The target was L-2-amino-thiazoline-4-carboxylic acid hydrolase from Bacillota.

Target sequence: MSITNEAKIKDPSTQAMRGLCAKRATTICYMIDEAKKLGLDDAFARKAIWQYGLDIGNEIKKQMKDPSDMVEFAEFFGIGFDKNIYEMQTVAADAEKLHIDFHYCPYVAQWLKMGRPVAELDRLCDIAMEGDRAIGACFEDFKFTLGKTIAQGNCVCEIRFDKVGK

Starting nanobody (VHH), numbered sequentially along the chain: QVQLVESGGGLVQPGGSLRLSCAASGSDFPAFLMGWYRQAPGEQRESVASMIIGVDPVYADSVKGRFTISRDNAKNTVALQMNSLKPEDTAVYYCHALVYKGLLQAEYWGQGTQVTVSS

Predicted complex (target, then binder):
Amino acid sequence: MSITNEAKIKDPSTQAMRGLCAKRATTICYMIDEAKKLGLDDAFARKAIWQYGLDIGNEIKKQMKDPSDMVEFAEFFGIGFDKNIYEMQTVAADAEKLHIDFHYCPYVAQWLKMGRPVAELDRLCDIAMEGDRAIGACFEDFKFTLGKTIAQGNCVCEIRFDKVGK
Amino acid sequence: QVQLVESGGGLVQPGGSLRLSCAASGSDFPAFLMGWYRQAPGEQRESVASMIIGVDPVYADSVKGRFTISRDNAKNTVALQMNSLKPEDTAVYYCHALVYKGLLQAEYWGQGTQVTVSS
């Protein structure tokens, strides 16, 4: 299995921000390595990243006028400079859903640069995605689904928020 | 709520120098990332130089060795020293800031300042 993860946006501001993503990616995988040396699995990382996602999701919720409004949610998620970092493309955005494809992953890029085995990247990516799962969990009316990912050898990461009970 | 104001643009001969300055006002500073973009007529806006607080700057290849970005975090200012200017550096230069409000990002732009390099 091979991974394709080529950046198309290469400007200085985006490079700087991706450098911080790379630092986060590095520390995540070193912490998991050290846990393994102690005979632990990686459940602690999922829990920690989940709490981080709850903090983000609750911050978004505090700023929204109506926490059930998917259109308003889209004004906070997948906007601003994150669009450049992950090379985001909105696939659908309406009252019922927010679907975004990420065309670049700076985490995968860093793990490959570190020489991490390709077989490990799907697991690492899934752990990192606990953040987005927790963001979704902050909202009673939304459900987050992670579709195909770059770490699995696909062209994009499929980020999907949908209204519950449509 | 946050304003970025550029100054220092103008007309200069090829080989000359200019120093752009950007002052930030508002309650969300110091900014996490500050930088400069430019836009020539008929072209897309492009990043020229960028600096995350406490981290070495990053430059576009076309300006490396000629331009220097610097920050004064206490005054919430960023400057761009532009040396050895060329006609292709002619553009409107925009100040850019990225600020965190808690865990969320907020992005701000200045109004732009014209730089013209011609004989």
């Amino acid at each position: 299995m091979s991974i394709t993860n080529e950046a198309k946006i290469k400007d200085p501001s985006t490079q700087a921000m991706r450098g911080l993503c790379a630092k986060r990616a590095t520390t995540i995988c070193y912490m998991i390595d050290e846990a393994k040396k102690l005979g632990l699995d990686d459940a602690f990382a999922r829990k920690a990243i989940w709490q981080y996602g709850l903090d983000i999701g609750n911050e978004i919720k505090k700023q929204m006028k109506d926490p059930s409004d998917m259109v308003e949610f889209a004004e906070f998620f997948g906007i601003g400079f994150d669009k450049n970092i992950y090379e985001m493309q909105t696939v659908a955005a309406d009252a019922e859903k927010l679907h975004i494809d990420f065309h670049y992953c700076p985490y995968v890029a860093q793990w490959l640069k570190m020489g991490r085995p390709v077989a490990e990247l799907d697991r690492l990516c899934d752990i990192a995605m606990e953040g987005d799962r927790a963001i979704g969990a902050c909202f009673e009316d939304f459900k987050f689904t992670l579709g195909k990912t770059i770490a699995q050898g696909n062209c994009v990461c499929e980020i999907r928020f949908d209204k519950v009970g449509k | 709520q946050v304003q970025l104001v550029e100054s220092g643009g103008g007309l200069v001969q090829p080989g000359g120098s200019l120093r752009l300055s950007c002052a930030a006002s508002g309650s969300d500073f110091p900014a996490f990332l500050m930088g400069w973009y430019r836009q020539a007529p008929g072209e897309q806006r492009e990043s020229v130089a960028s600096m995350i607080i406490g981290v070495d700057p990053v430059y576009a290849d076309s300006v490396k060795g000629r331009f220097t970005i610097s920050r004064d975090n206490a005054k919430n200012t960023v400057a761009l020293q532009m040396n050895s200017l060329k006609p292709e550096d002619t553009a409107v230069y925009y100040c850019h800031a990225l600020v965190y409000k808690g865990l969320l990002q907020a992005e701000y732009w200045g109004q732009g300042t014209q730089v013209t390099v011609s004989s």

All structures and outcomes described here were computed, and none was measured in an experiment.

The binder bearing Gly102→Asn was predicted to outperform the starting design by a wide margin. In CDR3, Gly102 had made no consistent contact with the target, whereas asparagine rested against target Glu59. Binder Gln105 also gained a hydrogen bond to the backbone of target Phe81. Replacing a flexible glycine with a short polar residue may have steadied the loop beside the acidic side chain. This candidate became the current lead.

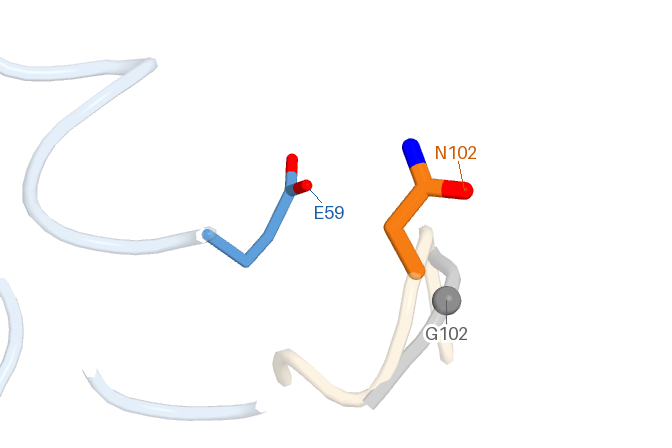
Gly102→Asn beside target Glu59, with the old side chain in gray, the new one in orange and target residues in blue. These views use one predicted model apiece and draw its polar contacts as dashes; some don't hold up in repeat predictions, and the text doesn't count them.

The Asn102→Leu variant was expected to show much weaker binding than the current lead. Asparagine had lain against target Glu59, but the leucine candidate could not be placed reliably on the target. Because the two side chains are similar in size, the polar amide was probably the better neighbor for a carboxylate. Asn102 was retained.

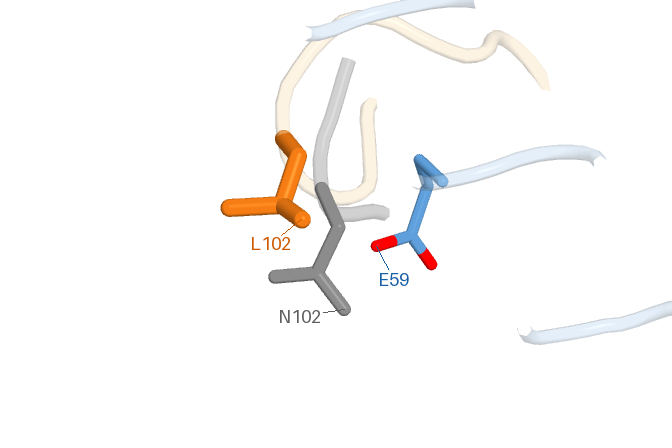
Asn102→Leu beside target Glu59.

The predicted affinity of the Tyr59→Trp variant, set against the current lead, came out about even. Either aromatic ring at this CDR2 position only grazed target Pro12, suggesting that the larger one had little to engage. Binder Ser50 lost its contact with that proline at no evident cost. The edit was not adopted.

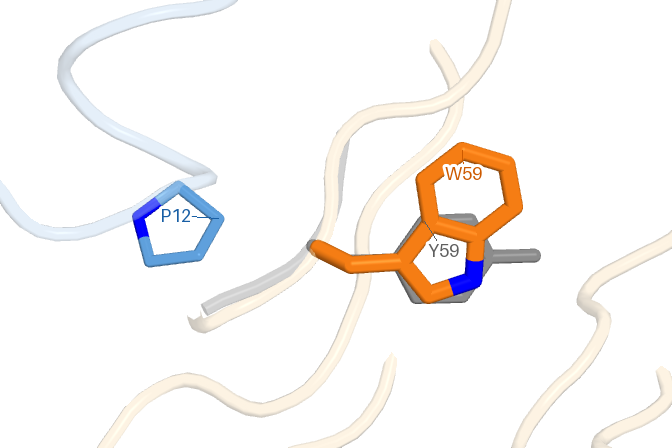
Tyr59→Trp near target Pro12.

The binder with Ser50→Gln was predicted to bind far less avidly than the current lead. Ser50, in CDR2, had fitted against target Pro12 and Ser13 and formed a hydrogen bond with the latter. No dependable binding mode emerged with glutamine, which can also form hydrogen bonds but was presumably too long for so close an approach. Serine was kept.

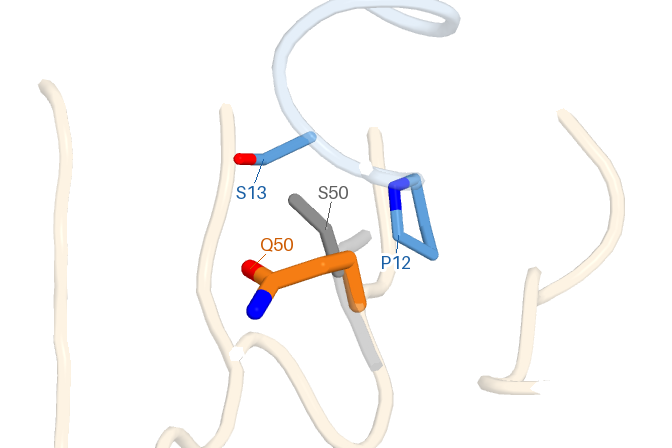
Ser50→Gln with target Pro12 and Ser13.

Swapped into the current lead, Ser50→Asp + Ile52→Tyr severely impaired modelled binding. In CDR2, Ser50 had been hydrogen-bonded to target Ser13, and Ile52 had covered the nonpolar patch of target Ala16, Met17 and Leu20. The new complex was too uncertain for contacts to be assigned. Burial of a charge, crowding by the aromatic ring or both could have been responsible, and neither edit was kept.

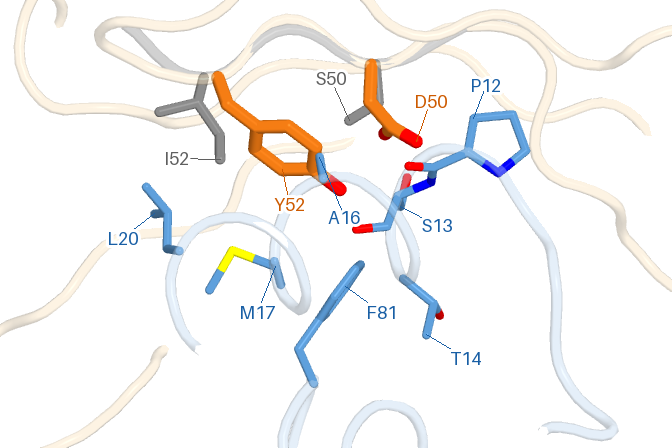
Ser50→Asp + Ile52→Tyr laid onto the earlier design's pose, with target Pro12, Ser13, Ala16, Met17 and Leu20 among the residues drawn.

The binder bearing Phe32→Thr + Tyr100→Glu far outperformed the current lead in the predictions. In CDR1, Phe32 had contacted target Met17 and Leu20, and threonine kept only Met17. In CDR3, Tyr100 had brushed that methionine, while glutamate had no persistent partner. Binder Leu33 and Tyr37 gained packing against target Ser13, as did binder Leu98 against target Phe81. Meanwhile, binder Gln105 lost its hydrogen bond to target Asp82, and binder Glu107 its contact with target Phe81. Removing aromatic bulk may have let neighboring residues settle closer, although neither edit could be credited alone. Both were carried into the new lead.

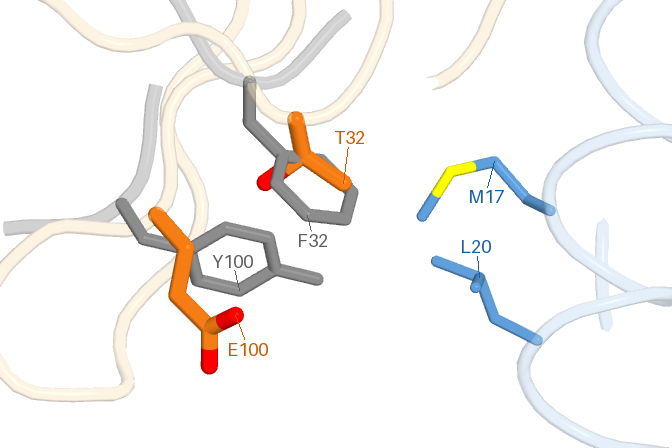
Phe32→Thr + Tyr100→Glu with target Met17 and Leu20.

The Val55→Asp + Asn102→His variant was expected to show binding on par with the current lead. Val55 in CDR2 had only skimmed target Lys23, and aspartate formed a salt bridge with it. Histidine preserved the contact with target Glu59, consistent with a polar residue suiting position 102. The bridge may merely have repaid the cost of stripping water from its charges, or the edits may have offset each other. The lead was unchanged.

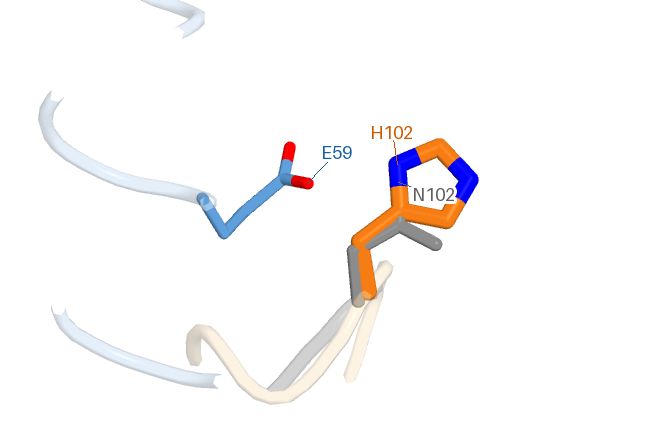
Asn102→His beside target Glu59.

The computed affinity of the Leu98→Tyr + Gln105→Arg variant came out far behind that of the current lead. Both edits lay in CDR3. Tyrosine, like leucine, contacted target Met17 and Phe81. Gln105 had touched those residues lightly, whereas arginine formed a salt bridge with target Asp82 but also approached the positive charge of target Arg24. Binder Thr32 lost target Met17, and binder Ser47 and Ser50 each lost a hydrogen bond to target Ser13. Added bulk, charge repulsion or both plausibly outweighed the bridge, and the candidate was dropped.

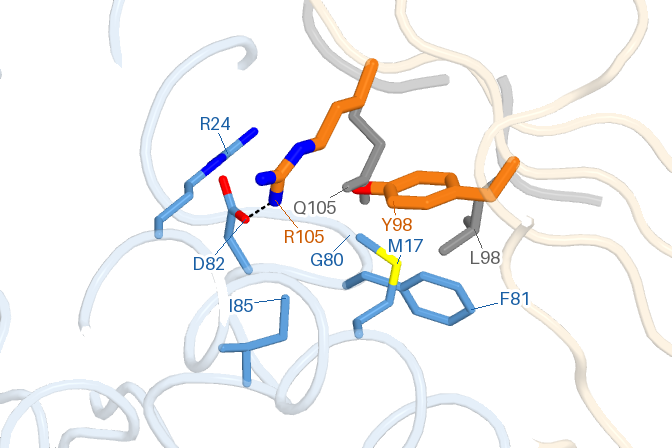
Leu98→Tyr + Gln105→Arg with target residues including Met17, Arg24, Phe81 and Asp82.

The binder with Leu104→Phe was predicted to bind less avidly than the current lead. This CDR3 leucine had rested on target Glu59 and Ile60. Phenylalanine kept Ile60 but exchanged Glu59 for Ile56, one turn along the same target helix. The flat ring apparently matched this surface less well than the branched side chain, so leucine stayed.

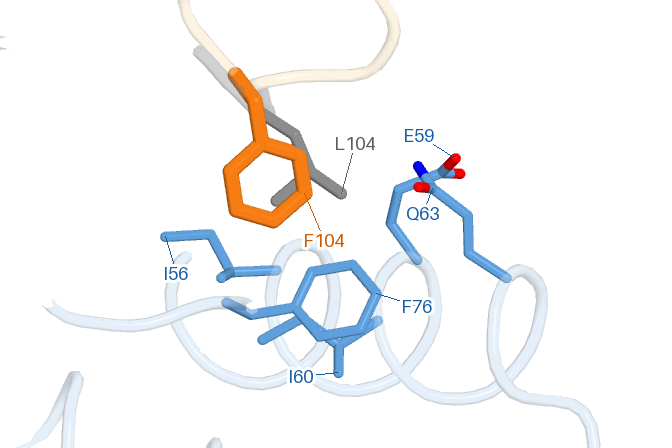
Leu104→Phe with target Ile56, Glu59, Ile60, Gln63 and Phe76.

Introduced into the current lead, Leu98→Phe weakened predicted binding. Position 98 still contacted target Met17 and Phe81, and binder Gln105 and Glu107 recovered their contacts with target Asp82 and Phe81, respectively. However, binder Thr32 lost target Met17, while target Ser13 lost packing from binder Leu33 and a hydrogen bond from binder Ser47. Similar losses had accompanied tyrosine at position 98, suggesting that a ring here displaced the neighboring interface. The edit was discarded.

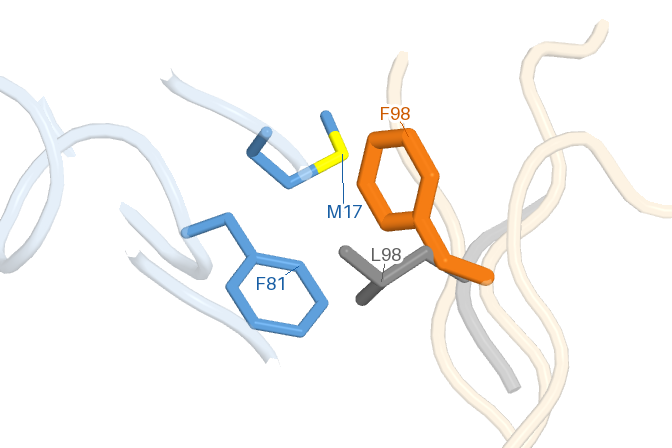
Leu98→Phe with target Met17 and Phe81.

The binder bearing Ser50→Trp + Val55→Ile was computed to fall far short of the current lead. These CDR2 edits replaced the hydrogen-bonding partner of target Ser13 and a residue only marginally in contact with target Lys23. No trustworthy placement was obtained. Given the earlier result with glutamine, overcrowding at position 50 seemed the likelier cause, although the isoleucine was not tried alone. Neither edit was retained.

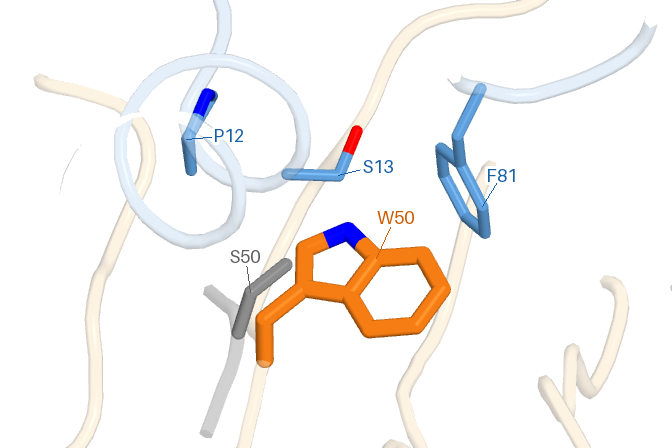
Ser50→Trp with target Pro12, Ser13 and Phe81.

The Leu33→Ile + Leu104→Pro variant was expected to bind much more weakly than the current lead. Leu33 in CDR1 had contacted target Ser13 and Met17, and Leu104 had contacted target Glu59 and Ile60. The candidate's own contacts could not be established. Proline may have distorted CDR3 while removing nonpolar surface, and branching nearer the backbone at position 33 may also have fitted poorly. The pair was set aside.

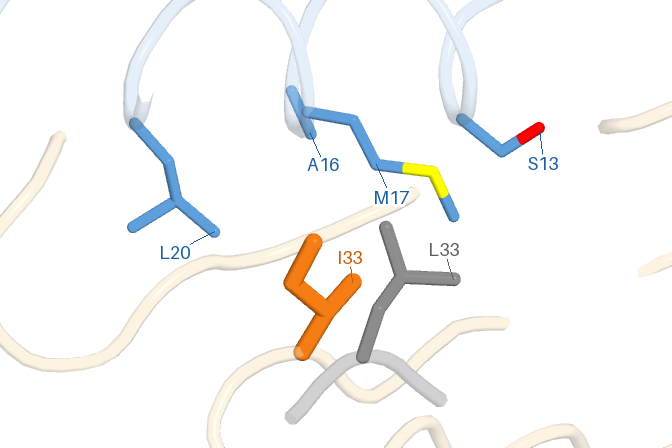
Leu33→Ile with target Ser13, Ala16, Met17 and Leu20.

The predicted affinity of the Ser50→Thr + Leu104→Phe variant came out far behind that of the current lead. The original residues had engaged target Pro12 and Ser13 and target Glu59 and Ile60, respectively, but this candidate had no well-defined position on the target. Because Leu104→Phe alone had cost less, even the extra methyl group of threonine appeared unwelcome at position 50, at least in this combination. The lead stood.

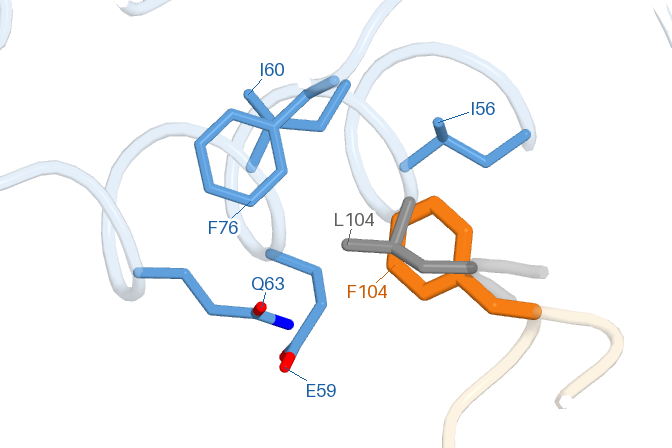
Leu104→Phe near target Ile56, Glu59, Ile60, Gln63 and Phe76.

The binder with Ala31→Pro + Val58→Ala was modelled as binding far less avidly than the current lead. Val58 in CDR2 had spanned target Pro12, Gln15 and Ala16, whereas alanine reached only Pro12. Position 31 in CDR1 made no stable contact in either form, but its neighbor Thr32 lost target Met17, while binder Glu107 regained target Phe81. Reduced packing at position 58 and a constrained CDR1 backbone were both plausible causes. Neither edit was carried forward.

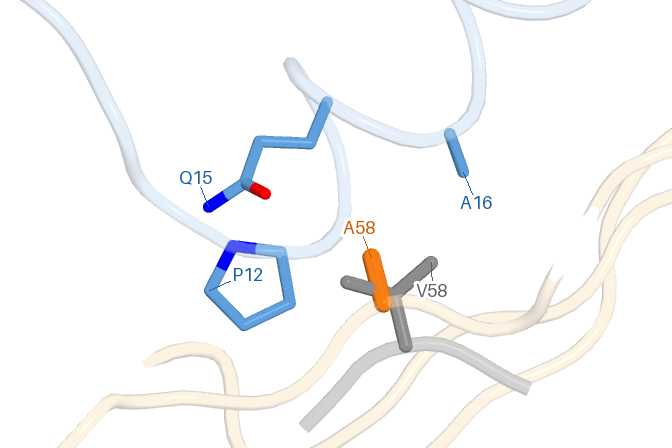
Val58→Ala with target Pro12, Gln15 and Ala16.

Swapped into the current lead, Ile52→Thr + Leu98→Ile boosted predicted binding. Thr52 kept target Ala16 and Leu20 but released Met17, while Ile98 preserved the contacts with target Met17 and Phe81. In CDR2, the backbone of Gly54 gained a hydrogen bond to target Lys23, and Val55 settled against target Gly19 and Leu20, although framework Ala60 lost target Pro12. The smaller residue at position 52 may have let the loop approach the helix, but the edits were not tested separately. This candidate became the current lead.

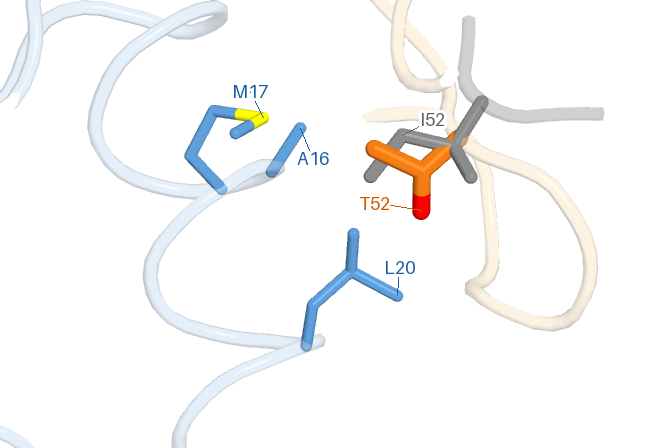
Ile52→Thr with target Ala16, Met17 and Leu20.

The binder bearing Asp56→Glu + Lys101→Glu was predicted to perform much like the current lead. Neither position 56 in CDR2 nor position 101 in CDR3 engaged the target consistently before or after, which probably explained why even a charge reversal mattered little. The edits were not adopted.

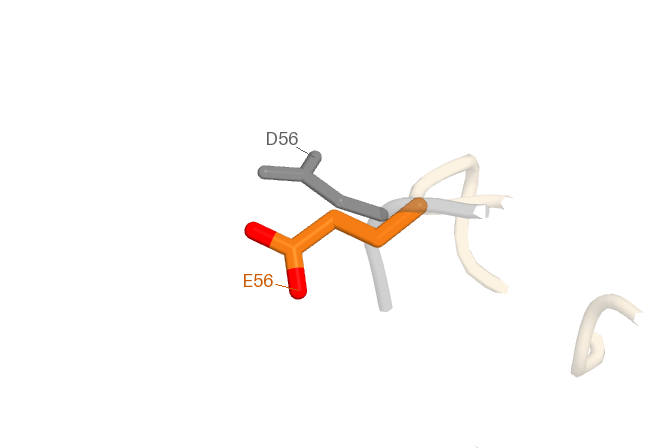
Asp56→Glu, with no target residue close enough to be drawn.

The Val99→Leu variant was expected to show binding comparable to that of the current lead. Although it adjoined the contacting Ile98 in CDR3, neither valine nor leucine made lasting contact with the target, so the added carbon presumably had nothing to cover. Val99 was kept.

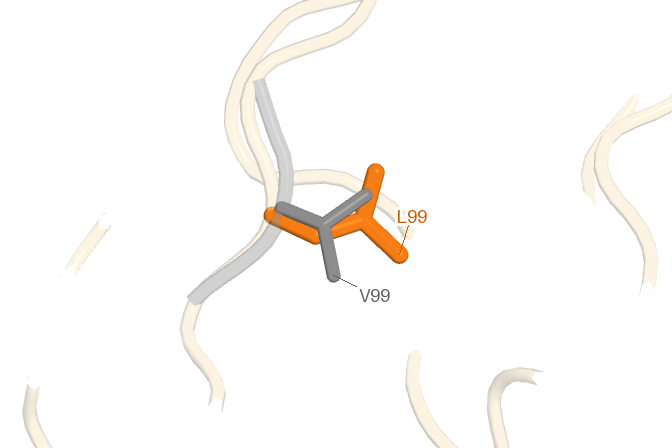
Val99→Leu, with no target residue near enough to be shown.

The best design overall carried Phe32→Thr + Ile52→Thr + Leu98→Ile + Tyr100→Glu + Gly102→Asn. It was predicted to bind far better than the starting nanobody, through a confidently modelled interface.

Final sequence: QVQLVESGGGLVQPGGSLRLSCAASGSDFPATLMGWYRQAPGEQRESVASMTIGVDPVYADSVKGRFTISRDNAKNTVALQMNSLKPEDTAVYYCHAIVEKNLLQAEYWGQGTQVTVSS

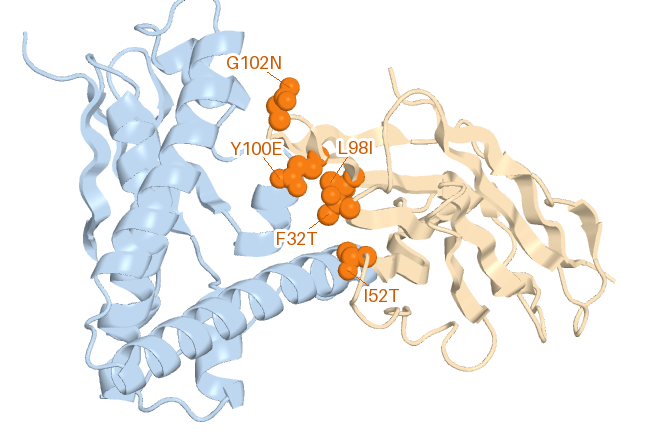
The whole final complex, with the target in pale blue, the binder in pale orange and side chains that differ from the start as orange spheres.

The predictions favored a binder that laid compact side chains along the target's helical surface from Pro12 to Lys23. Framework Tyr37 and Ser47, together with Ser50, supplied hydrogen bonds to target Ser13, and every candidate with a larger residue at position 50 fared far worse. Binder Val58 covered target Pro12, Gln15 and Ala16, while binder Thr52, Gly54 and Val55 followed the helix to Lys23. Target Met17 was met by binder Thr32, Leu33 and an aliphatic residue at position 98, which also reached target Phe81. On the helix bearing target Asp55, Ile56, Glu59 and Ile60, the favored arrangement was a polar residue at binder position 102 followed by Leu103 and Leu104.

The predictions argued against aromatic rings at binder positions 98 and 104. Less certainly, because these edits came in pairs, they also disfavored tyrosine at 52, alanine at 58, arginine at 105 and proline at 31 or 104. Edits at binder positions 56, 59, 99 and 101 made little difference, and neither candidate with a new salt bridge improved on the lead, suggesting that this target rewarded close fit more than added charge pairs.